Scientist: The site on this target includes a tryptophan, a broad ring set in a helix. Which proteins are we looking at?

Colleague: The target is ribosomal RNA large subunit methyltransferase H from Mageeibacillus indolicus, and the binder is an 86-residue minibinder. The structures are predictions, and every binding outcome is computed from them rather than measured.

Scientist: The target sequence is: MKISLVCVGKLKEPWLKAAVEMYAKRISKFAEVEIVETNDFKDTLPLELILQKEAEEVLKRLPSSAFAVLCDLQGHEYDSLNLAQKMQSWMEMSGAHLYFLIGGSNGVSEILRKKAAVKLKLSALTFPHQLTRVILLEQIYRSFKIQNGESYHK

The starting binder, our first parent sequence, is: MSDEELEEFIKKIERFLSAMEDILFLFERTDDEEYAEFLFKQMEENYEEFEEYVKEYPFLKHYAEEEIKEINELAEKMRRLYAERQ

Predicted complex (target, then binder):
């Protein structure tokens, strides 16, 4: 099983890079993990052009037949247990390679929404965009732990 | 001192504040004890770096008094919450 995160933009904060690395290492016990960072574009361009260019960069990094889950504020929101079950289902439906797509700080294009097999809203709560990766990785890890009958601390 | 130096100072303080806010957001929402411990250590490292930075620019700190106050309050809040997890 391989999981690829295709993310628009680079993380700048070392603590956040370390948090991402922590969860990627934990997940690596269950699946091969790849995190791909694609170019973002500056706010000096019109929004529609930014979103189009960012979508084109993402699409270069995945096969046309990829099973992709897009992190999308217009997507479906699940509670924690249901999300873990859905993630297990997506891993099975993807065959050997599941993709997660994360847009930039300006949002996602309709191009990506149409390409994705699933649109996922990670949380109803507003949070800074740069946290999306680590929150997603945390949920992926939780899904593997639930699948293997492991419990989390409280 | 130049306007450029002041702008850089304010931006840096805002970056420390943003990091503190983001770390606390993740900390308050996790039930993973090892991750909470990691986040607490990251908060303390961010705070130590912040303190060191402010010491380099003693004449500039009053231009960001509210932000500095909030960074201190968030650190104290997270230390209290961390102690409560123990």
């Amino acid at each position: 099983m391989k999981i690829s995160l295709v993310c628009v933009g680079k993380l700048k904060e070392p603590w956040l890079k370390a948090a991402v690395e922590m969860y990627a290492k934990r997940i690596s016990k269950f699946a091969e993990v790849e995190i791909v960072e694609t170019n973002d574009f500056k706010d000096t361009l019109p929004l529609e052009l930014i979103l189009q260019k960012e979508a084109e960069e993402v699409l270069k990094r995945l096969p046309s037949s990829a099973f992709a889950v897009l992190c999308d504020l217009q997507g479906h929101e699940y509670d924690s247990l249901n999300l873990a079950q859905k993630m297990q289902s997506w891993m099975e439906m993807s065959g050997a390679h599941l993709y997660f797509l994360i847009g930039g700080s300006n949002g996602v294009s309709e191009i990506l929404r149409k390409k994705a097999a699933v649109k996922l809203k990670l949380s109803a709560l507003t949070f800074p965009h740069q946290l999306t990766r680590v929150i997603l990785l945390e949920q992926i890890y939780r899904s593997f732990k639930i699948q293997n009958g492991e419990s989390y601390h409280k | 001192m130049s306007d450029e130096e002041l702008e850089e100072f304010i931006k840096k303080i805002e970056r420390f504040l943003s990091a503190m806010e983001d770390i606390l957001f993740l900390f308050e929402r996790t039930d993973d004890e090892e991750y909470a411990e990691f986040l607490f250590k990251q908060m303390e490292e961010n705070y130590e770096e912040f303190e060191e930075y402010v010491k380099e620019y003693p004449f500039l700190k009053h231009y960001a008094e509210e932000e500095i106050k909030e960074i201190n309050e968030l650190a104290e809040k997270m230390r209290r919450l961390y102690a409560e997890r123990q």

Every swap is in the binder. With F to E at position 25, in its first helix, does predicted binding drop?

Colleague: Yes, sharply. F25 lies against the target's F127 and L131, and with glutamate no reliable complex emerges. A charge is probably a poor partner for those greasy side chains.

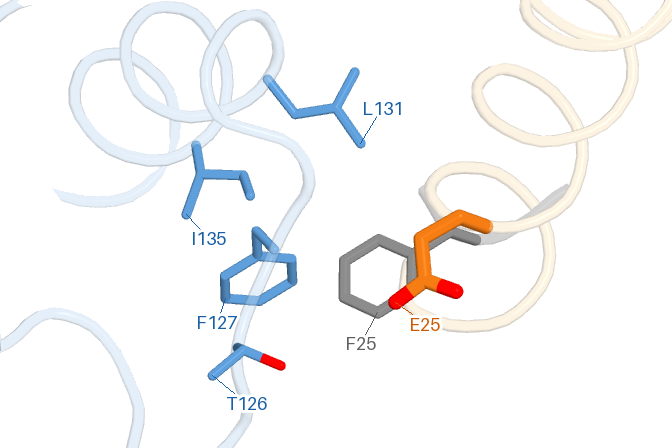
F to E at position 25 near target F127 and L131, with the old side chain gray, the new orange and target residues blue. Throughout, dashed lines are the polar contacts of just the one model drawn; the text goes by what most predictions agree on, which may be fewer bonds.

Scientist: Do R to H at position 15 and L to W at position 26 impair binding?

Colleague: Yes, severely, in the prediction, and the binder's placement becomes uncertain. Its R15 forms a salt bridge with target E13, while L26 nestles among target W15, L131, V134 and I135. Histidine may lose the bridge and tryptophan may crowd the pocket, but their effects can't be separated.

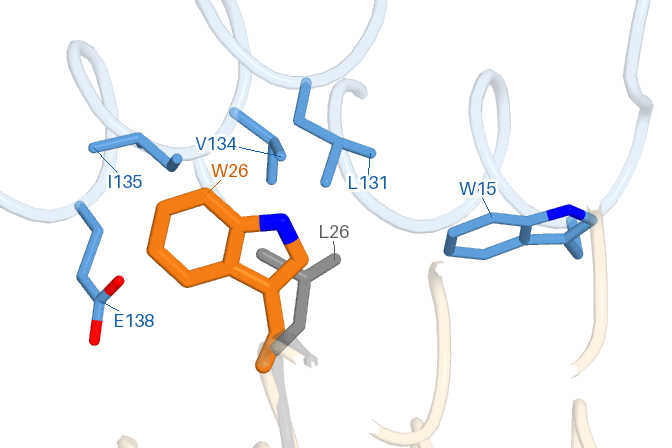
L to W at position 26, overlaid on the parent's pose, near target W15, L131, V134 and I135.

Scientist: In the second helix, is E to D at position 34 with Y to I at position 35 predicted to be better?

Colleague: No, predicted worse. D34 keeps the salt bridge to target R26 but lets go of M22. I35 retains the tyrosine's contacts with target M22 and Y23 and adds Y141. Binder D32 gains a salt bridge to K145, but hydrogen bonds to target Y23 and E138 disappear, as does binder L26's contact with I135. Either swap could be responsible.

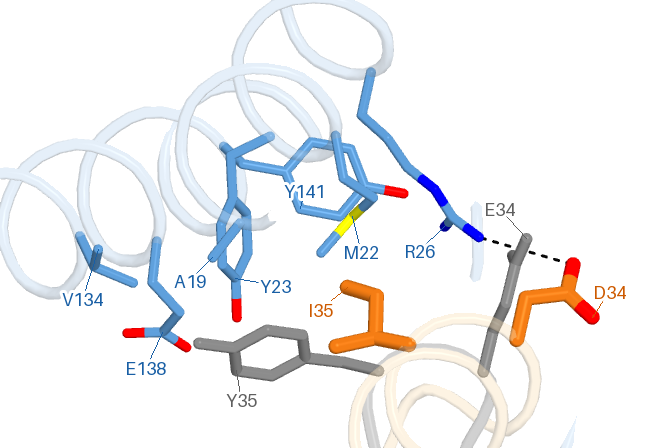
E to D at position 34 and Y to I at position 35, near target M22, Y23, R26 and Y141.

Scientist: Judge Y to V at position 35 alone. Does predicted binding drop?

Colleague: No, it climbs, and this becomes the parent sequence. Valine still meets target M22 and Y23, so this patch apparently has no need of tyrosine's hydroxyl. The contacts don't explain the gain, though: those same two hydrogen bonds vanish, and binder E34 leaves M22.

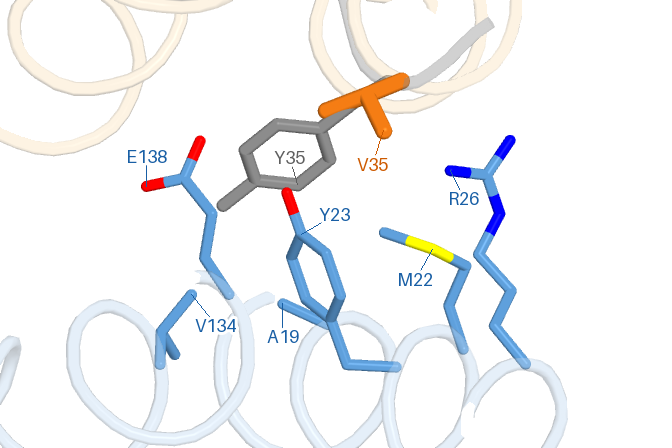
Y to V at position 35, near target M22 and Y23.

Scientist: Do V to A at position 35 and F to M at position 38 impair binding?

Colleague: Yes, predicted binding falls a long way. A35 keeps target M22 but no longer reaches Y23. F38 covers target A18, A19 and M22, whereas methionine misses A18. Together the swaps seem to leave this nonpolar surface underfilled.

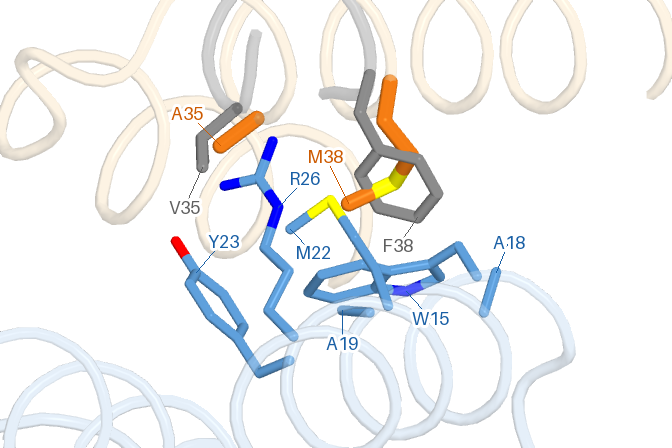
V to A at position 35 and F to M at position 38, near target A18, A19, M22 and Y23.

Scientist: Is I to A at position 23 with F to L at position 25 the better binder?

Colleague: No, predicted far worse, with no dependable docking. Binder I23 rests on target W15, and F25 on F127 and L131. Both replacements are nonpolar but smaller, so lost bulk at either position may be the trouble.

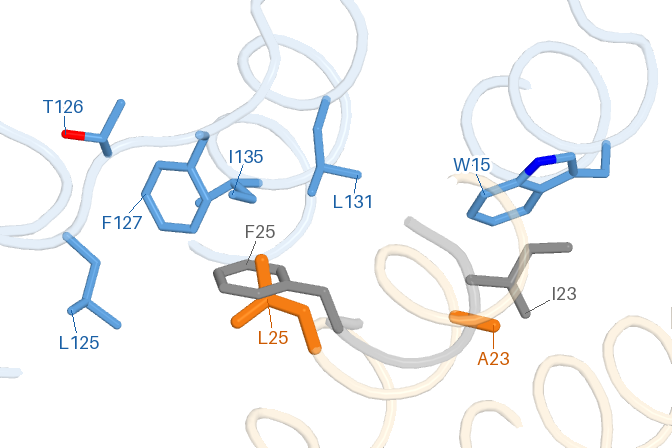
I to A at position 23 and F to L at position 25, near target W15, F127 and L131.

Scientist: Pair A to S at position 19 with I to A at position 23. Does predicted binding drop?

Colleague: Yes, steeply, and the complex is again unresolved. Both original side chains touch target W15. Shortening I23 is common to this design and the previous one, which makes it a suspect, but it is never tested alone.

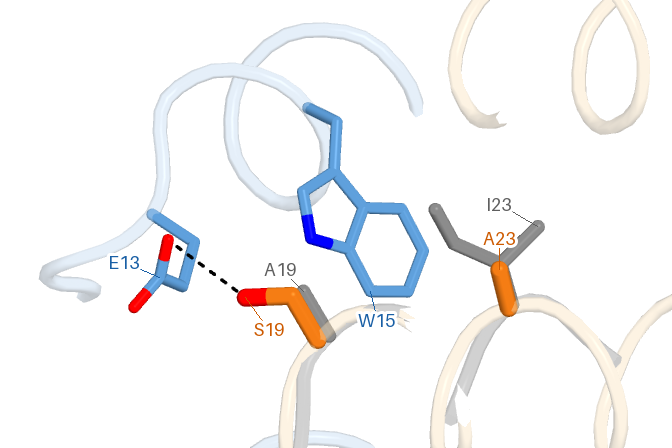
A to S at position 19 and I to A at position 23, near target E13 and W15.

Scientist: Do D to V at position 22 and D to W at position 32 impair binding?

Colleague: Yes, heavily, according to a prediction that finds no trustworthy arrangement. Binder D22 touches target W15 and L131 and hydrogen bonds to Q130. D32, in the loop between the helices, pairs with target R26. Neither replacement can supply those acidic interactions, a plausible cause.

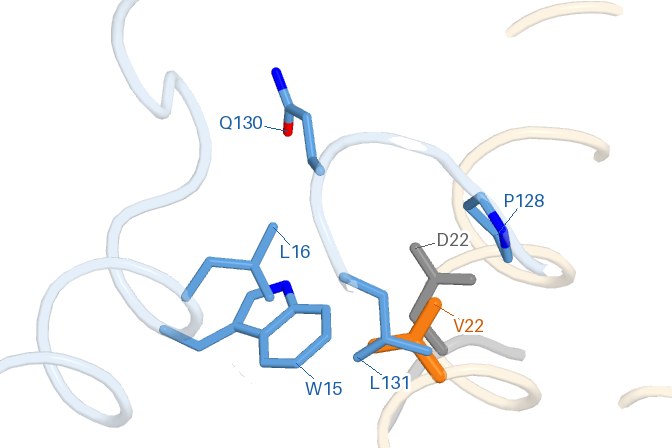
D to V at position 22, near target W15, Q130 and L131.

Scientist: Is S to G at position 18 predicted to be better?

Colleague: No, predicted comparable, so the parent sequence stays. This first-helix serine only grazes target Q130, and glycine makes no lasting contact. There seems little to lose.

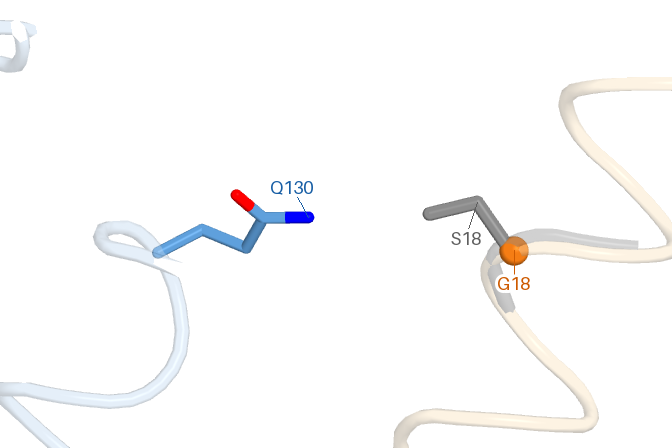
S to G at position 18, near target Q130.

Scientist: Judge F to Y at position 38. Does predicted binding drop?

Colleague: Yes, drastically, and the binder has no convincing placement. The only addition is a hydroxyl, on a ring lying over target A18, A19 and M22. That surface probably offers it neither room nor a hydrogen-bond partner.

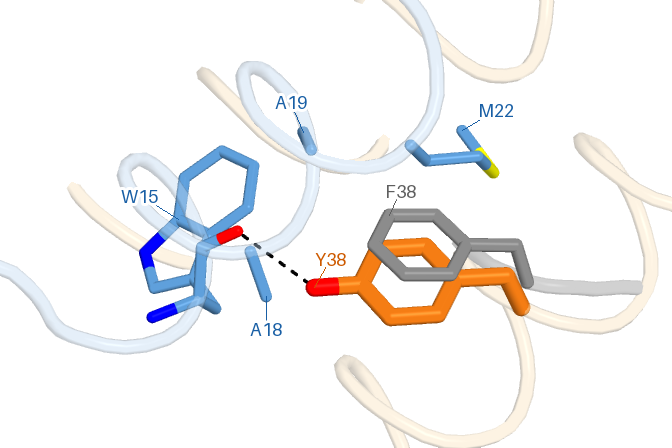
F to Y at position 38, near target A18, A19 and M22.

Scientist: Does Q to S at position 42 impair binding?

Colleague: No, predicted binding is left about intact, and we keep the parent sequence. Glutamine leans on target W15 from the second helix, while serine just brushes it. That contact appears dispensable.

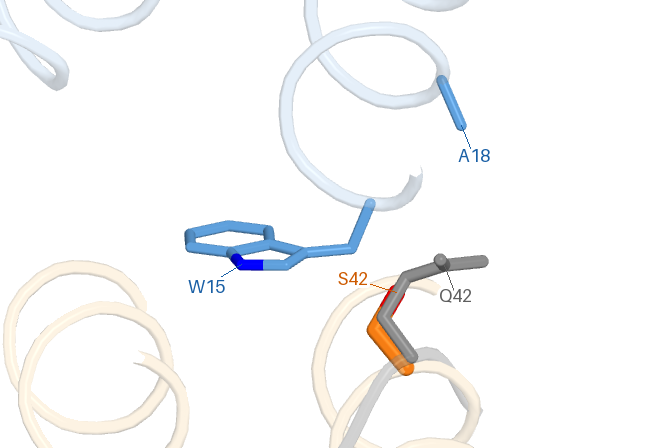
Q to S at position 42, near target W15 and A18.

Scientist: Is F to D at position 25 with L to V at position 39 the better binder?

Colleague: No, predicted much worse, without a credible complex. Binder L39 only skims target W15, while F25 sits against F127 and L131. The result echoes glutamate at 25 and suggests acid is unwelcome there, though valine may contribute.

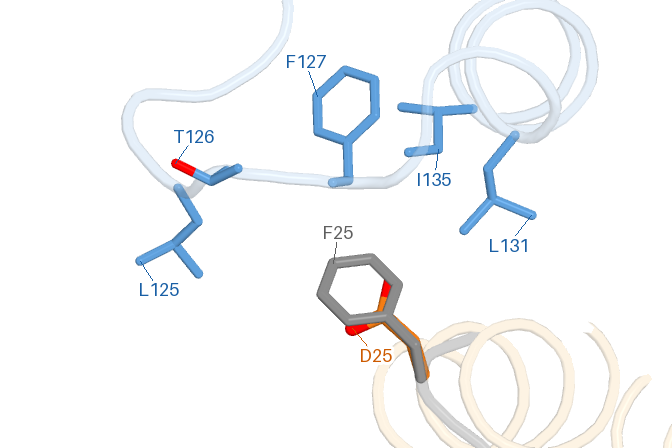
F to D at position 25, near target F127 and L131.

Scientist: Take I to V at position 23 and L to V at position 26. Does predicted binding drop?

Colleague: Yes, greatly, leaving the docking uncertain. In the parent sequence both touch target W15, and L26 also reaches L131 and V134. Each swap removes just one carbon, so the fit around the tryptophan may depend closely on length and shape.

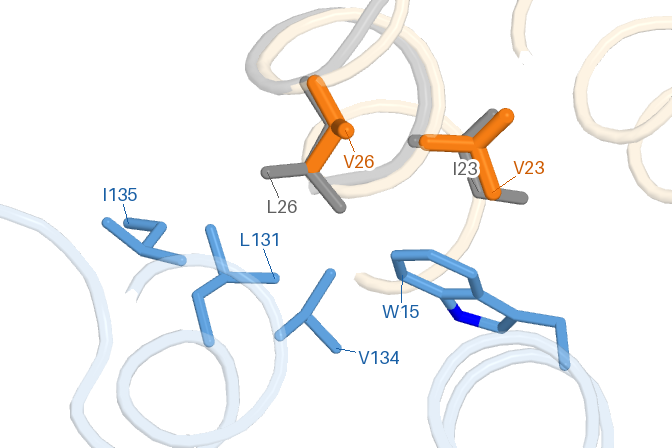
I to V at position 23 and L to V at position 26, near target W15, L131 and V134.

Scientist: Does D to S at position 22 impair binding?

Colleague: Yes, predicted binding is impaired. Serine preserves the contacts with target W15 and L131 but loses the hydrogen bond to Q130, which suggests that bond is worth having.

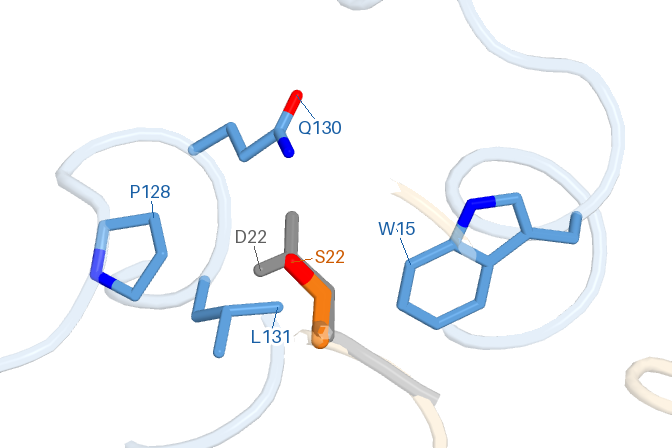
D to S at position 22, near target W15, Q130 and L131.

Scientist: Is L to Q at position 26 predicted to be better?

Colleague: No, predicted far worse. Glutamine stays against target L131 and V134 but loses W15, and binder D22 loses its bond to Q130. New contacts, from binder D22 to P128, R29 to E138 and L39 to W15, don't compensate. Burying a polar amide in this oily pocket is probably costly.

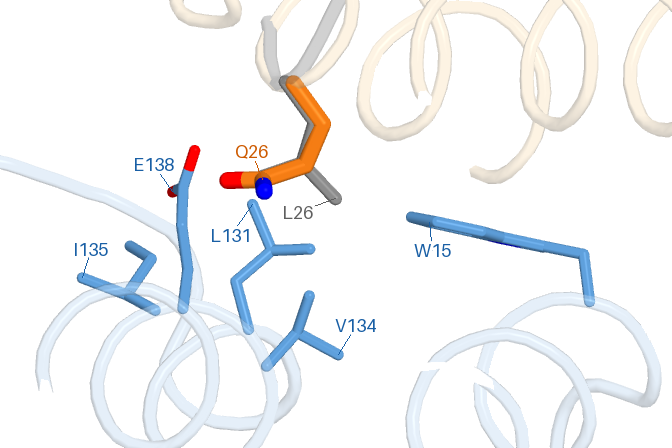
L to Q at position 26, near target W15, L131 and V134.

Scientist: Judge A to N at position 19 with I to M at position 23. Does predicted binding drop?

Colleague: No, it climbs, and both swaps enter the parent sequence. Where alanine simply touches target W15, asparagine contacts and hydrogen bonds to both E13 and W15. The long, flexible M23 maintains the contact with W15, and binder D22 picks up P128. The new bonds are an appealing explanation, but neither swap is isolated.

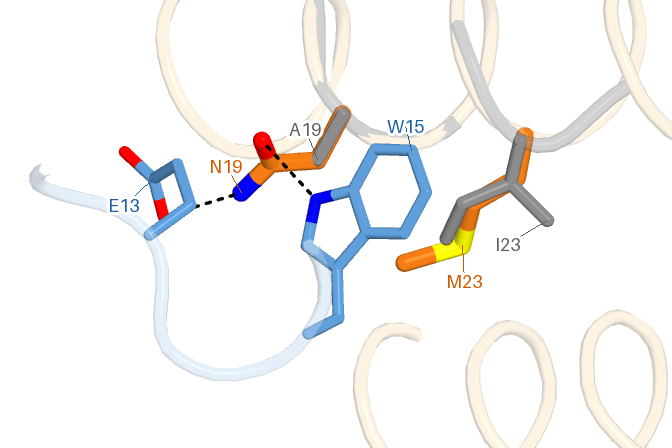
A to N at position 19 and I to M at position 23, near target E13 and W15.

Scientist: Do V to F at position 35 and N to V at position 46 impair binding?

Colleague: No, they improve predicted binding, and both are kept. F35 adds target A19 and V134 to valine's M22 and Y23, plausibly filling the nonpolar patch more fully. V46 brushes target W15, where asparagine has no stable contact. Binder L39 settles onto W15 and D32 regains its hydrogen bond to Y23, although D31 sits near the like-charged E138. The credit belongs to the pair.

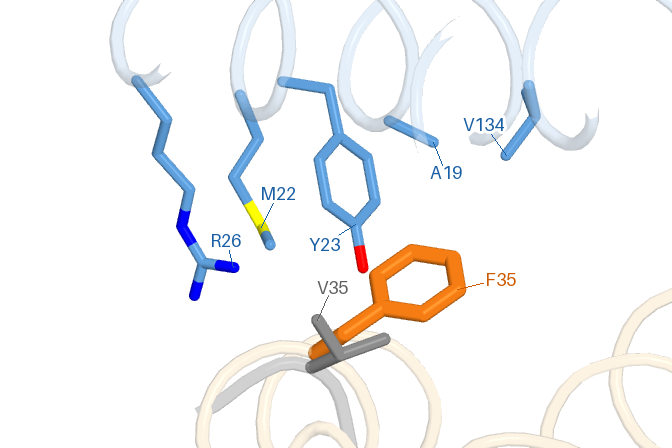
V to F at position 35, near target A19, M22, Y23 and V134.

Scientist: Which design is best overall?

Colleague: That one, with N19, M23, F35 and V46. It is predicted to bind far better than the start, with a confidently modelled interface.

Its sequence is: MSDEELEEFIKKIERFLSNMEDMLFLFERTDDEEFAEFLFKQMEEVYEEFEEYVKEYPFLKHYAEEEIKEINELAEKMRRLYAERQ

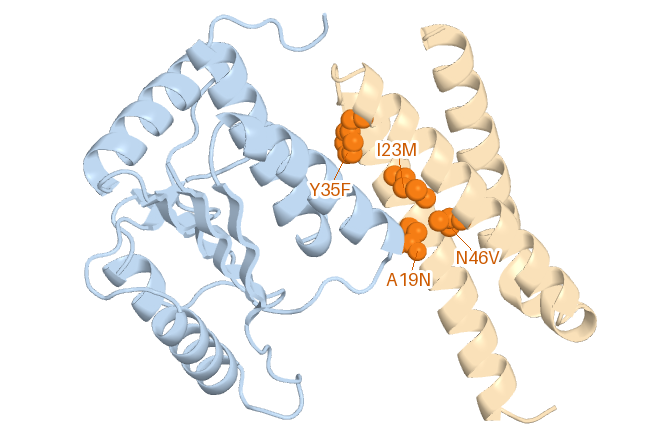
The final complex, with the target pale blue, the binder pale orange and side chains that differ from the start as orange spheres.

Scientist: So what does this target want from a binder?

Colleague: The predictions favor a closely fitted nonpolar core: binder L26 and M23 against target W15, F25 against F127 and L131, and F35 and F38 over the helix bearing A19 and M22. Around it, they favor D22 bonding to target Q130. The best design also has N19 and R15 engaging target E13, and acids at 31, 32 and 34 facing target R142 and R26, though none of these is tested alone. Binder positions 18 and 42 tolerate smaller residues.

The predictions argue against acid at 25, a polar amide at 26, a ring hydroxyl at 38 and serine at 22. Paired swaps also caution against shrinking several core side chains together, or putting tryptophan at 26.